The target was the CRISPR system Cms protein Csm2, from an unclassified Candidatus Margulisiibacteriota bacterium.

Target sequence, possibly a single domain: MENIKEEIIVVEIVFWKDKGKQQITIDLFSVKAEEIIKSISFKDNRGNEKRELDKNQIRRFYNDVVVISSKINNAKDKELEFEKQLPYLNMINAKVAYSKARKLITGDNFSDYIKKSIQQVNDLDDFKVFCSLFESVIAYFGK

Starting minibinder: MSEESEKEKALRAFYKAARELLKAAFSIFDELVEEGEDEEVIDEFLDVMERMQRVFQKVADRLEE

Structure prediction before any mutation:
Amino acid sequence: MENIKEEIIVVEIVFWKDKGKQQITIDLFSVKAEEIIKSISFKDNRGNEKRELDKNQIRRFYNDVVVISSKINNAKDKELEFEKQLPYLNMINAKVAYSKARKLITGDNFSDYIKKSIQQVNDLDDFKVFCSLFESVIAYFGK
Amino acid sequence: MSEESEKEKALRAFYKAARELLKAAFSIFDELVEEGEDEEVIDEFLDVMERMQRVFQKVADRLEE
């Protein structure tokens, strides 16, 4: 028996055009953020546009990120605080997966975006990009 | 300084271990969700993960005082 999961159509997310030069991927916070919102959007049986999760759900996940960001920004040693907080990003992944299991999230594209984004966070610069991207996704969600 | 203080060294080791533990726990949790595991097992696993996070945070906060 193969253990191949259903293939998920995912938005490709790459944080850096050139990390050594601190060059973030062009249009990451605009075009890519809009692509992410489009990927979690679908039409129901009546042709109405729906999304995998509602505004309250996505804001709650974002609030978890804001708490982590606030702790890092307020710390005297921000690098040490980042190392302290990095393990807790995986709890966001778990909460998203749990919401999906409970049918509170319909589909796999939001969870894939979160997993792929968190996988790219290895240092504080990555975390700042992750936060900015998530904030941009929230902004496009409000449309 | 070629070495950090003993406290700082212990904190970094603890953060690394916590990261690895939570990453591994999530990997298993994600697989159980994908396989459609029993809802009660999923609920209990998430509760354990949340408790680990809370304890790790409390310990880290005390060690940084």
């Amino acid at each position: 028996m193969e253990n191949i999961k259903e293939e998920i159509i995912v938005v490709e997310i790459v944080f850096w055009k050139d990390k050594g030069k601190q060059q973030i991927t062009i249009d990451l916070f605009s075009v890519k953020a809009e692509e992410i919102i489009k990927s979690i959007s679908f039409k129901d049986n009546r042709g109405n546009e729906k999304r995998e999760l509602d505004k309250n759900q996505i804001r709650r996940f974002y609030n978890d990120v804001v708490v982590i960001s606030s702790k890092i920004n307020n710390a005297k040693d921000k690098e040490l605080e980042f190392e302290k907080q990095l393990p807790y990003l995986n709890m966001i992944n778990a909460k998203v997966a749990y919401s999906k299991a409970r049918k509170l999230i319909t589909g796999d594209n939001f969870s894939d975006y979160i997993k792929k984004s968190i996988q790219q966070v290895n240092d504080l610069d990555d975390f700042k990009v992750f936060c900015s991207l998530f904030e941009s996704v929230i902004a496009y969600f409000g449309k | 300084m070629s070495e950090e203080s003993e406290k700082e060294k212990a904190l970094r080791a603890f953060y690394k271990a916590a990261r690895e533990l939570l990453k591994a726990a999530f990997s298993i949790f994600d697989e159980l969700v994908e396989e459609g595991e029993d809802e009660e097992v999923i609920d209990e696993f998430l509760d354990v993960m949340e408790r680990m996070q809370r304890v790790f945070q409390k310990v880290a906060d005390r060690l940084e005082e």

All structures here were modeled, and every effect on binding is a prediction drawn from them, not a measurement.

The first mutant was K23->V + E34->I, replacing two charged residues on binder helix 1 with branched hydrophobic ones. The starting design had no reliable placement on the target, so neither old residue had known partners. The predicted effect on binding was unfavorable. The mutant could not be placed with confidence either, which left no contacts to explain the decline.

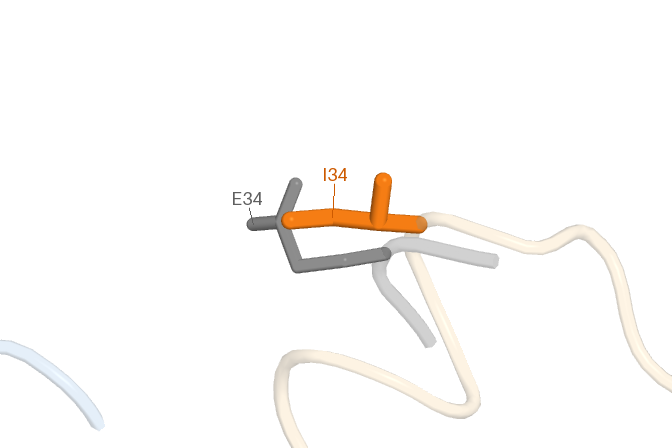
E34->I, with the old binder laid onto the new pose, the old side chain gray and the new one orange; target residues would be blue, but none is near enough to draw. These views use one predicted model apiece and draw its polar contacts as dashes; only those that persist from model to model count as bonds in the text.

F26->H + V33->L made one helix 1 side chain more polar and another longer, again at positions with no assignable partners. With these present, the binder's modeled hold on the target loosened. Its placement remained uncertain, so the cause was unclear, and the starting design stayed the baseline.

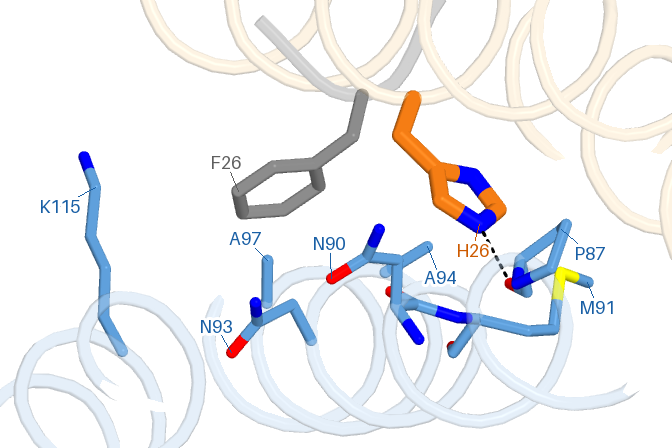
F26->H, shown with target P87, N90, M91, N93, A94, A97 and K115.

A18->S + L46->Y added a hydroxyl on helix 1 and an aromatic ring on helix 2, where the old residues' contacts were also unknown. Predicted binding was far better than the baseline's. The binder now took a defined pose, with S18 against target P87 and Y46 across target M91, A94, K95 and Y98. A broad ring suits that mix of small, aliphatic and aromatic surfaces and may have anchored helix 2, though neither mutation was tested alone. Both entered the baseline.

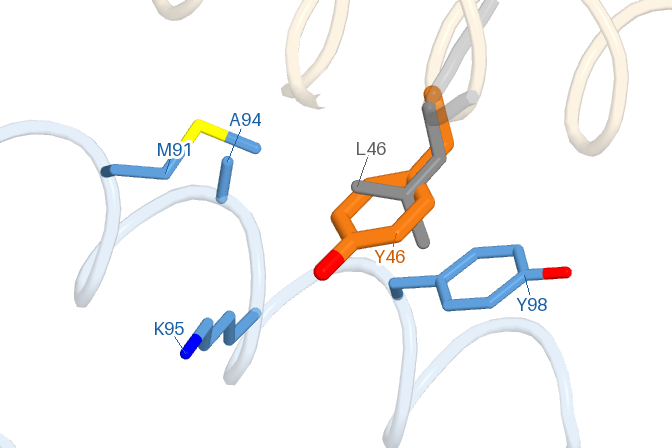
L46->Y, shown with target M91, A94, K95 and Y98.

Next came E34->T + E64->M. Binder E34 had formed a salt bridge with target K100 while lying near the like-charged D108. Binder E64 had similarly paired with target K84 while lying near E81. The computed result was essentially no change in affinity. T34 kept no lasting contact, and M64 rested on target L80 and K84. Each glutamate had carried both an attraction and a repulsion, so removing them may have cost little overall. The baseline was kept.

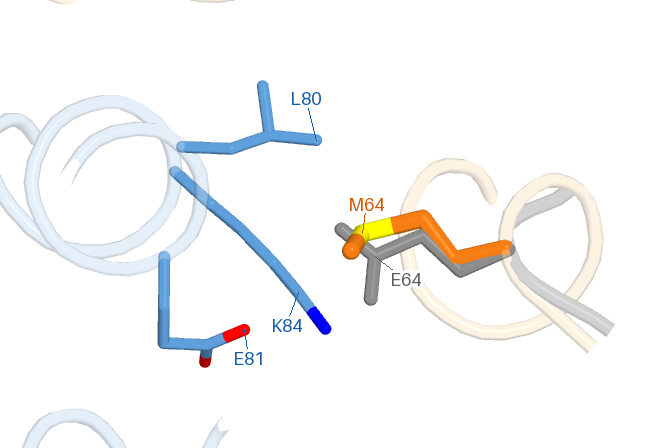
E64->M, shown with target L80, E81 and K84.

Y46->G + D61->A stripped back two side chains on helix 2. Binder Y46 had covered target M91 through Y98, and D61 had made a salt bridge with target K84. Once these mutations were in, predicted affinity was much lower, and the model no longer settled on a pose. Glycine leaves nothing to cover a hydrophobic patch and tends to destabilize helices, a plausible cause, although the lost charge pair could have contributed. The mutant was dropped.

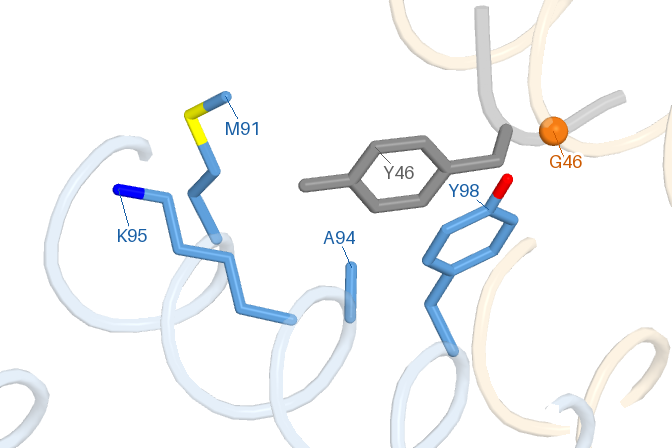
Y46->G, shown with target M91, A94, K95 and Y98.

In E8->T + I42->A, the binder gave up a glutamate near the like-charged target D77 and an isoleucine that lay against target Y98. The prediction was that this greatly weakened binding. T8 only grazed target L80, and A42 had no stable partner. Binder V33 also lost target A97, and E34 lost its salt bridge to K100. Alanine was probably too short to support this end of the interface, outweighing any relief from repulsion. Neither mutation was retained.

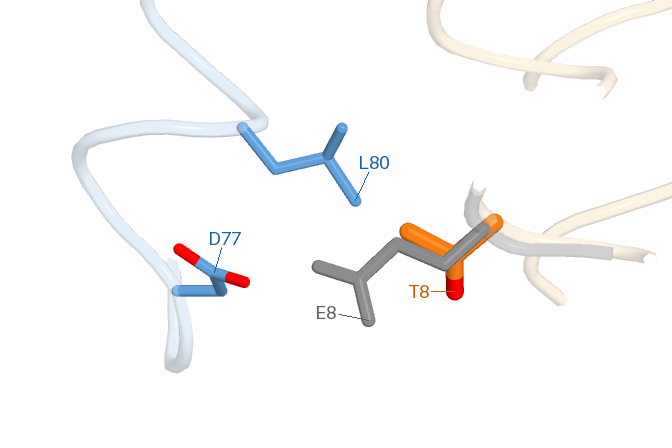
E8->T, shown with target D77 and L80.

R19->K + Y46->M changed both helices. Binder R19 had lain over target L86 and P87, with hydrogen bonds to N122 and the V121 backbone, while Y46 occupied its patch around target A94. The predicted effect on binding was about neutral. K19 kept the packing without the hydrogen bonds, and M46 kept target A94, K95 and Y98 but not M91. This suggested that arginine's bonds were dispensable and that position 46 did not strictly need a ring. Length or reach may matter, since the earlier leucine design had no defined pose. The baseline was unchanged.

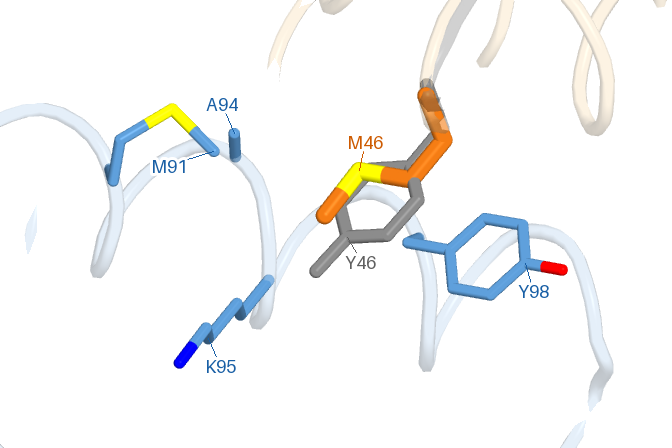
Y46->M, shown with target M91, A94, K95 and Y98.

D30->E + Q53->E lengthened the binder's salt-bridge partner for target K115 and charged a helix 2 residue that sat on target Y88 and M91. With both in place, the modeled hold loosened sharply. E53 kept the same neighbors, but E30 only brushed K115. Along helix 1, S18 lost target P87, R19 its bond to N122, and F26 its contact with K115. The longer acid may have shifted that helix, though this pair could not separate the two effects. It was set aside.

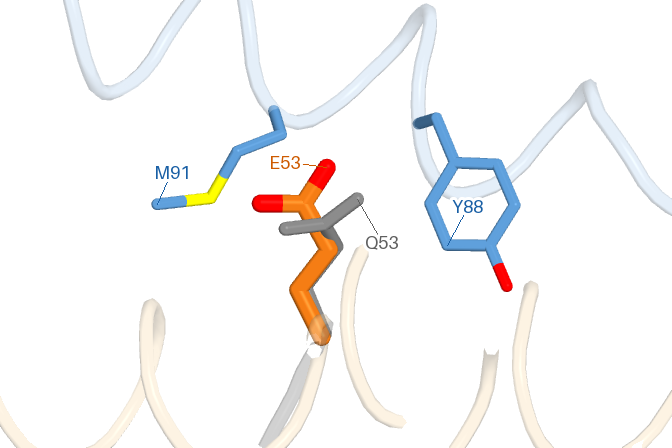
Q53->E, shown with target Y88 and M91.

The mutant E8->F + Y15->V altered the early turns of helix 1. Binder E8 had been near target D77, and Y15 had spread over target L80, E83 and K84. Binding was predicted to be far worse than the baseline's. Neither new residue held a contact, S18 left target P87, and R19 lost both hydrogen bonds. A short valine probably could not span the leucine and the aliphatic stems of the charged residues as the ring had. The baseline stood.

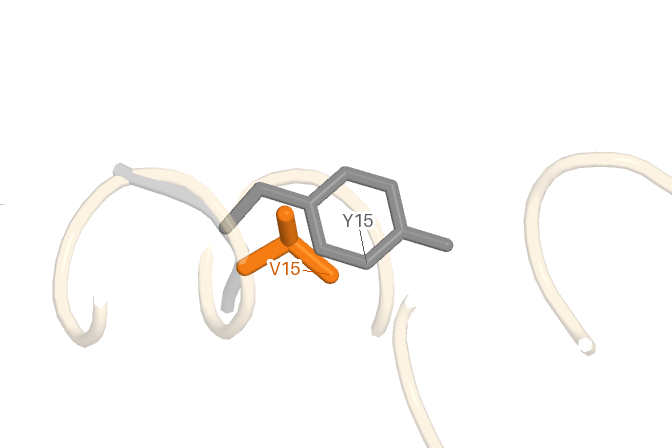
Y15->V, with the old binder laid onto the new pose and no target residue near enough to draw.

R12->D + K23->R reversed one charge on helix 1 and conserved another. Binder R12 had leaned on target L80 and formed a salt bridge with E83, whereas K23 had only skimmed target N90. The models gave a large loss in affinity and no dependable pose. The reversal was the likelier cause, since aspartate would face the acidic E83 and lack the length to cover L80. Both mutations were discarded.

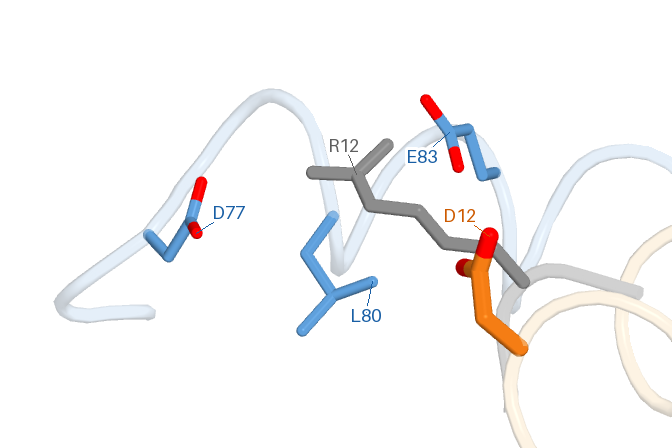
R12->D, with the mutant laid onto the earlier design's pose, shown with target D77, L80 and E83.

R19->N + Q53->E followed. Binder R19 had reached across target L86 and P87 to V121 and N122, and Q53 had rested on target Y88 and M91. With these in the sequence, predicted affinity was higher. N19 kept L86 and P87 and hydrogen-bonded to target N90 instead, binder K23 settled against N90, and E53 kept the glutamine's contacts. A short amide may suit the nearby asparagine, though the gain belonged to the pair. Glutamate was evidently acceptable at 53 here, which cast more suspicion on D30->E earlier. This became the baseline.

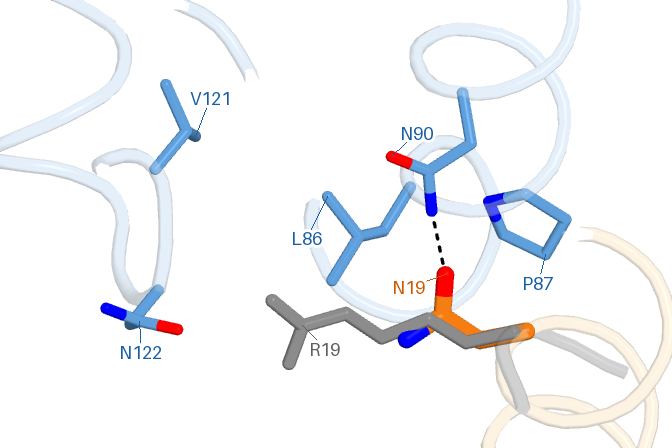
R19->N, shown with target L86, P87, N90, V121 and N122.

F26->L + F29->E removed two rings from helix 1. Binder F26 had contacted target N93, A94 and K115, and F29 had contacted target A97 and Y98. The pair was predicted to weaken binding severely, and the pose became uncertain. Alanines leave room on a helix surface for large partners. Leucine probably filled less of that room, while glutamate brought a charge to a nonpolar patch. The baseline kept both phenylalanines.

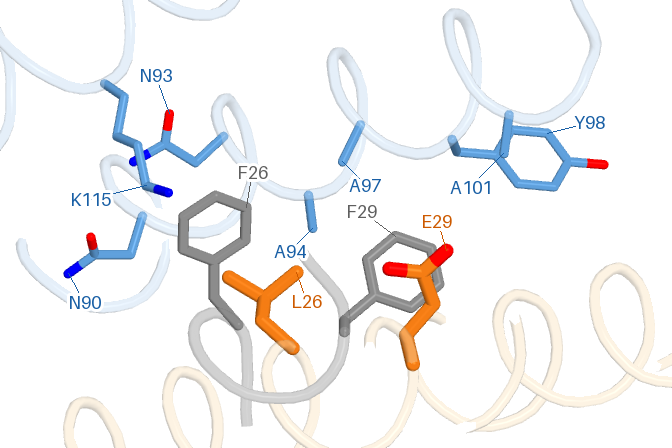
F26->L + F29->E, shown with target N90, N93, A94, A97, Y98, A101 and K115.

Y15->Q + L22->A replaced the binder's ring over target L80, E83 and K84 and its leucine against target P87. The computed effect on binding was strongly unfavorable. No trustworthy pose remained. Both mutations reduced nonpolar surface, and this second setback without Y15 fit a need for its ring, although uncovering P87 could have mattered as much. Neither was carried forward.

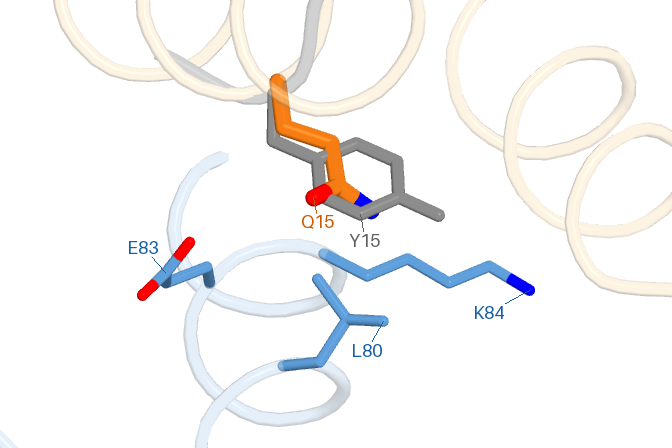
Y15->Q, with the mutant laid onto the earlier design's pose, shown with target L80, E83 and K84.

D30->E + A60->D involved the binder's salt bridge to target K115 and a helix 2 alanine in faint contact with target K84. With this pair, the predicted hold was much looser. Yet E30 kept the bridge, D60 met K84 and hydrogen-bonded to target Y88, and binder F56 gained contact with Y88. Against that, binder S18 lost target P87 and M49 lost A94. The contacts did not clearly explain so large a drop. D30->E had now appeared in two poor mutants, never alone, and the baseline was retained.

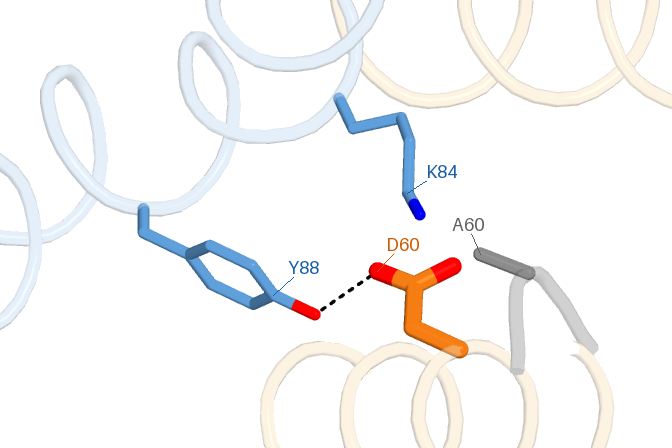
A60->D, shown with target K84 and Y88.

L22->M + F56->H changed a helix 1 leucine lying on target P87 and a helix 2 phenylalanine that just reached target Y88. Modeled binding was better than the baseline's. M22 contacted both P87 and N90, while H56 fitted against P87 and Y88 and hydrogen-bonded to the target K84 backbone. Binder S18 and K23 lost their packing, and Q57 lost a backbone hydrogen bond to Y88. Flexible methionine and a ring able to hydrogen-bond probably matched this partly polar surface more closely. Both joined the baseline.

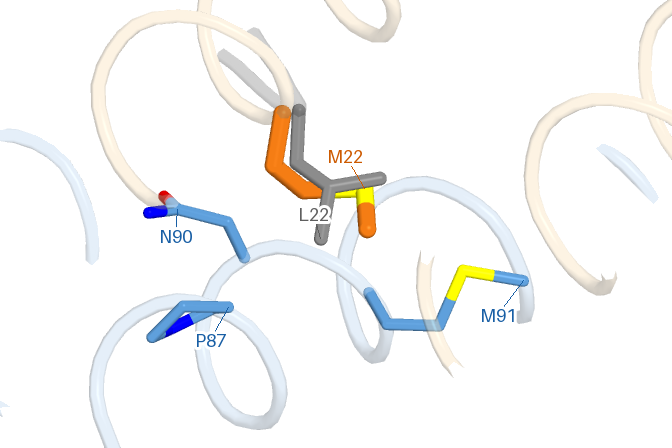
L22->M, shown with target P87, N90 and M91.

E8->F + E34->F put rings in place of two binder glutamates, one near target D77 and the other now paired with target K115. The prediction showed no real change in affinity. F8 lay on target L80, F34 found no steady partner, and binder Q57 lost its packing with target Y88. Either these positions mattered little or gains and losses canceled. The tolerance of F8 here also pointed toward Y15->V in the earlier loss. The baseline did not move.

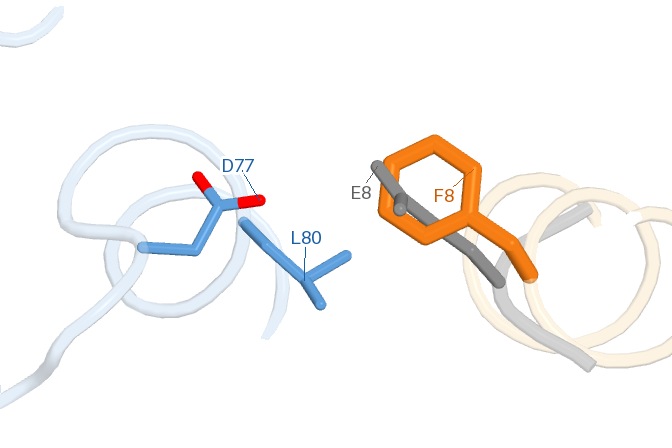
E8->F, shown with target D77 and L80.

In F26->H + D43->Y, binder F26 had covered target N93, A94 and K115, while D43 on helix 2 had touched and hydrogen-bonded to target Y98. Once both were introduced, expected affinity was far lower. H26 bonded to the backbone of N93 and A94 but lost K115, and Y43 lay against Y98 and target R102 without the hydrogen bond. Binder M22 lost target N90 and V33 lost A97, despite new polar contacts from Q57 and D61. The new bonds apparently did not repay the lost packing. Every mutant replacing F26 had fared worse, and this one was also dropped.

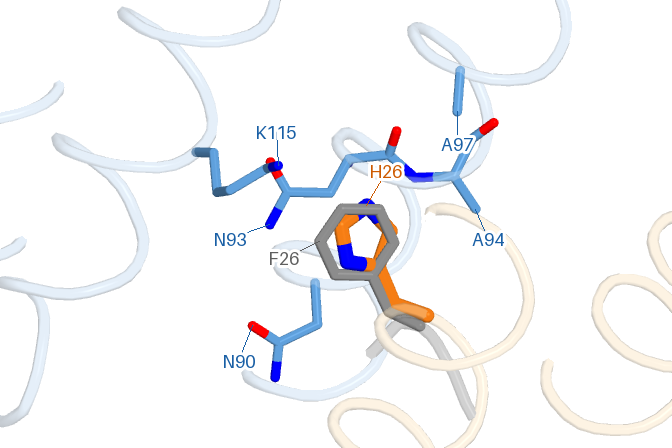
F26->H, shown with target N90, N93, A94, A97 and K115.

F29->V + H56->F shrank the binder residue covering target A94, A97 and Y98, and reverted the histidine that bonded to the target K84 backbone. The pair was predicted to weaken binding greatly. V29 reached only A94, and F56 made just glancing contact with target P87 and Y88, with no hydrogen bond. Binder Q57 traded its packing on Y88 for a backbone hydrogen bond, and S18 and I42 gained contacts, apparently too little to compensate. Lost coverage and the lost histidine bond could each have contributed, and the baseline was kept.

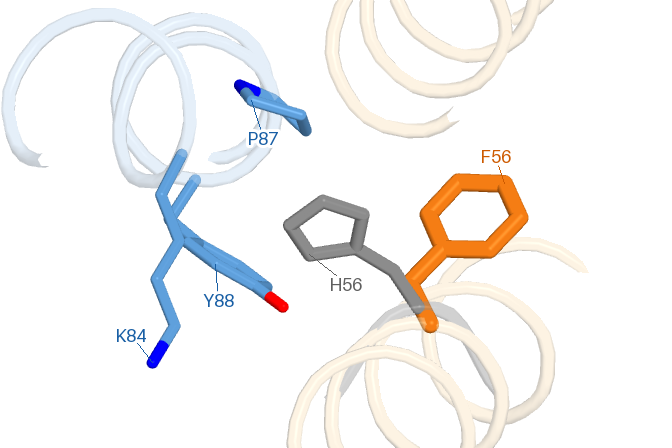
H56->F, shown with target K84, P87 and Y88.

The best design overall carried A18->S + R19->N + L22->M + L46->Y + Q53->E + F56->H. It had a confidently modeled interface and was predicted to bind far better than the start.

Final sequence: MSEESEKEKALRAFYKASNELMKAAFSIFDELVEEGEDEEVIDEFYDVMERMERVHQKVADRLEE

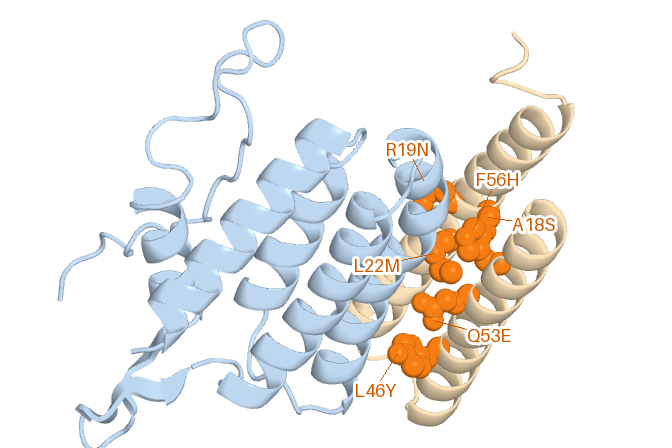
The whole final complex, with the target pale blue, the binder pale orange and side chains that differ from the start as orange spheres.

The predictions favored two helices presenting large side chains to the target's helical surface from L80 to A101. Around target A94, A97 and Y98, they favored phenylalanine at binder 26 and 29, supported by V33, I42 and M49, with tyrosine or methionine at 46. Around target P87, Y88 and N90, they favored residues combining packing with polar bonds: N19 and H56, alongside M22 and E53. Flanking these, the models favored binder Y15 over target L80, a long positive residue at 12 for target E83, and aspartate at 30 for target K115. Binder positions 8, 34 and 64 looked more permissive.

Because mutations came in pairs, each of these preferences is an inference. The predictions argued against shrinking the side chains at binder 15, 22, 26, 29, 42 or 46, placing an acid at 12 or 29, lengthening D30, and trading broad nonpolar contact for extra hydrogen bonds.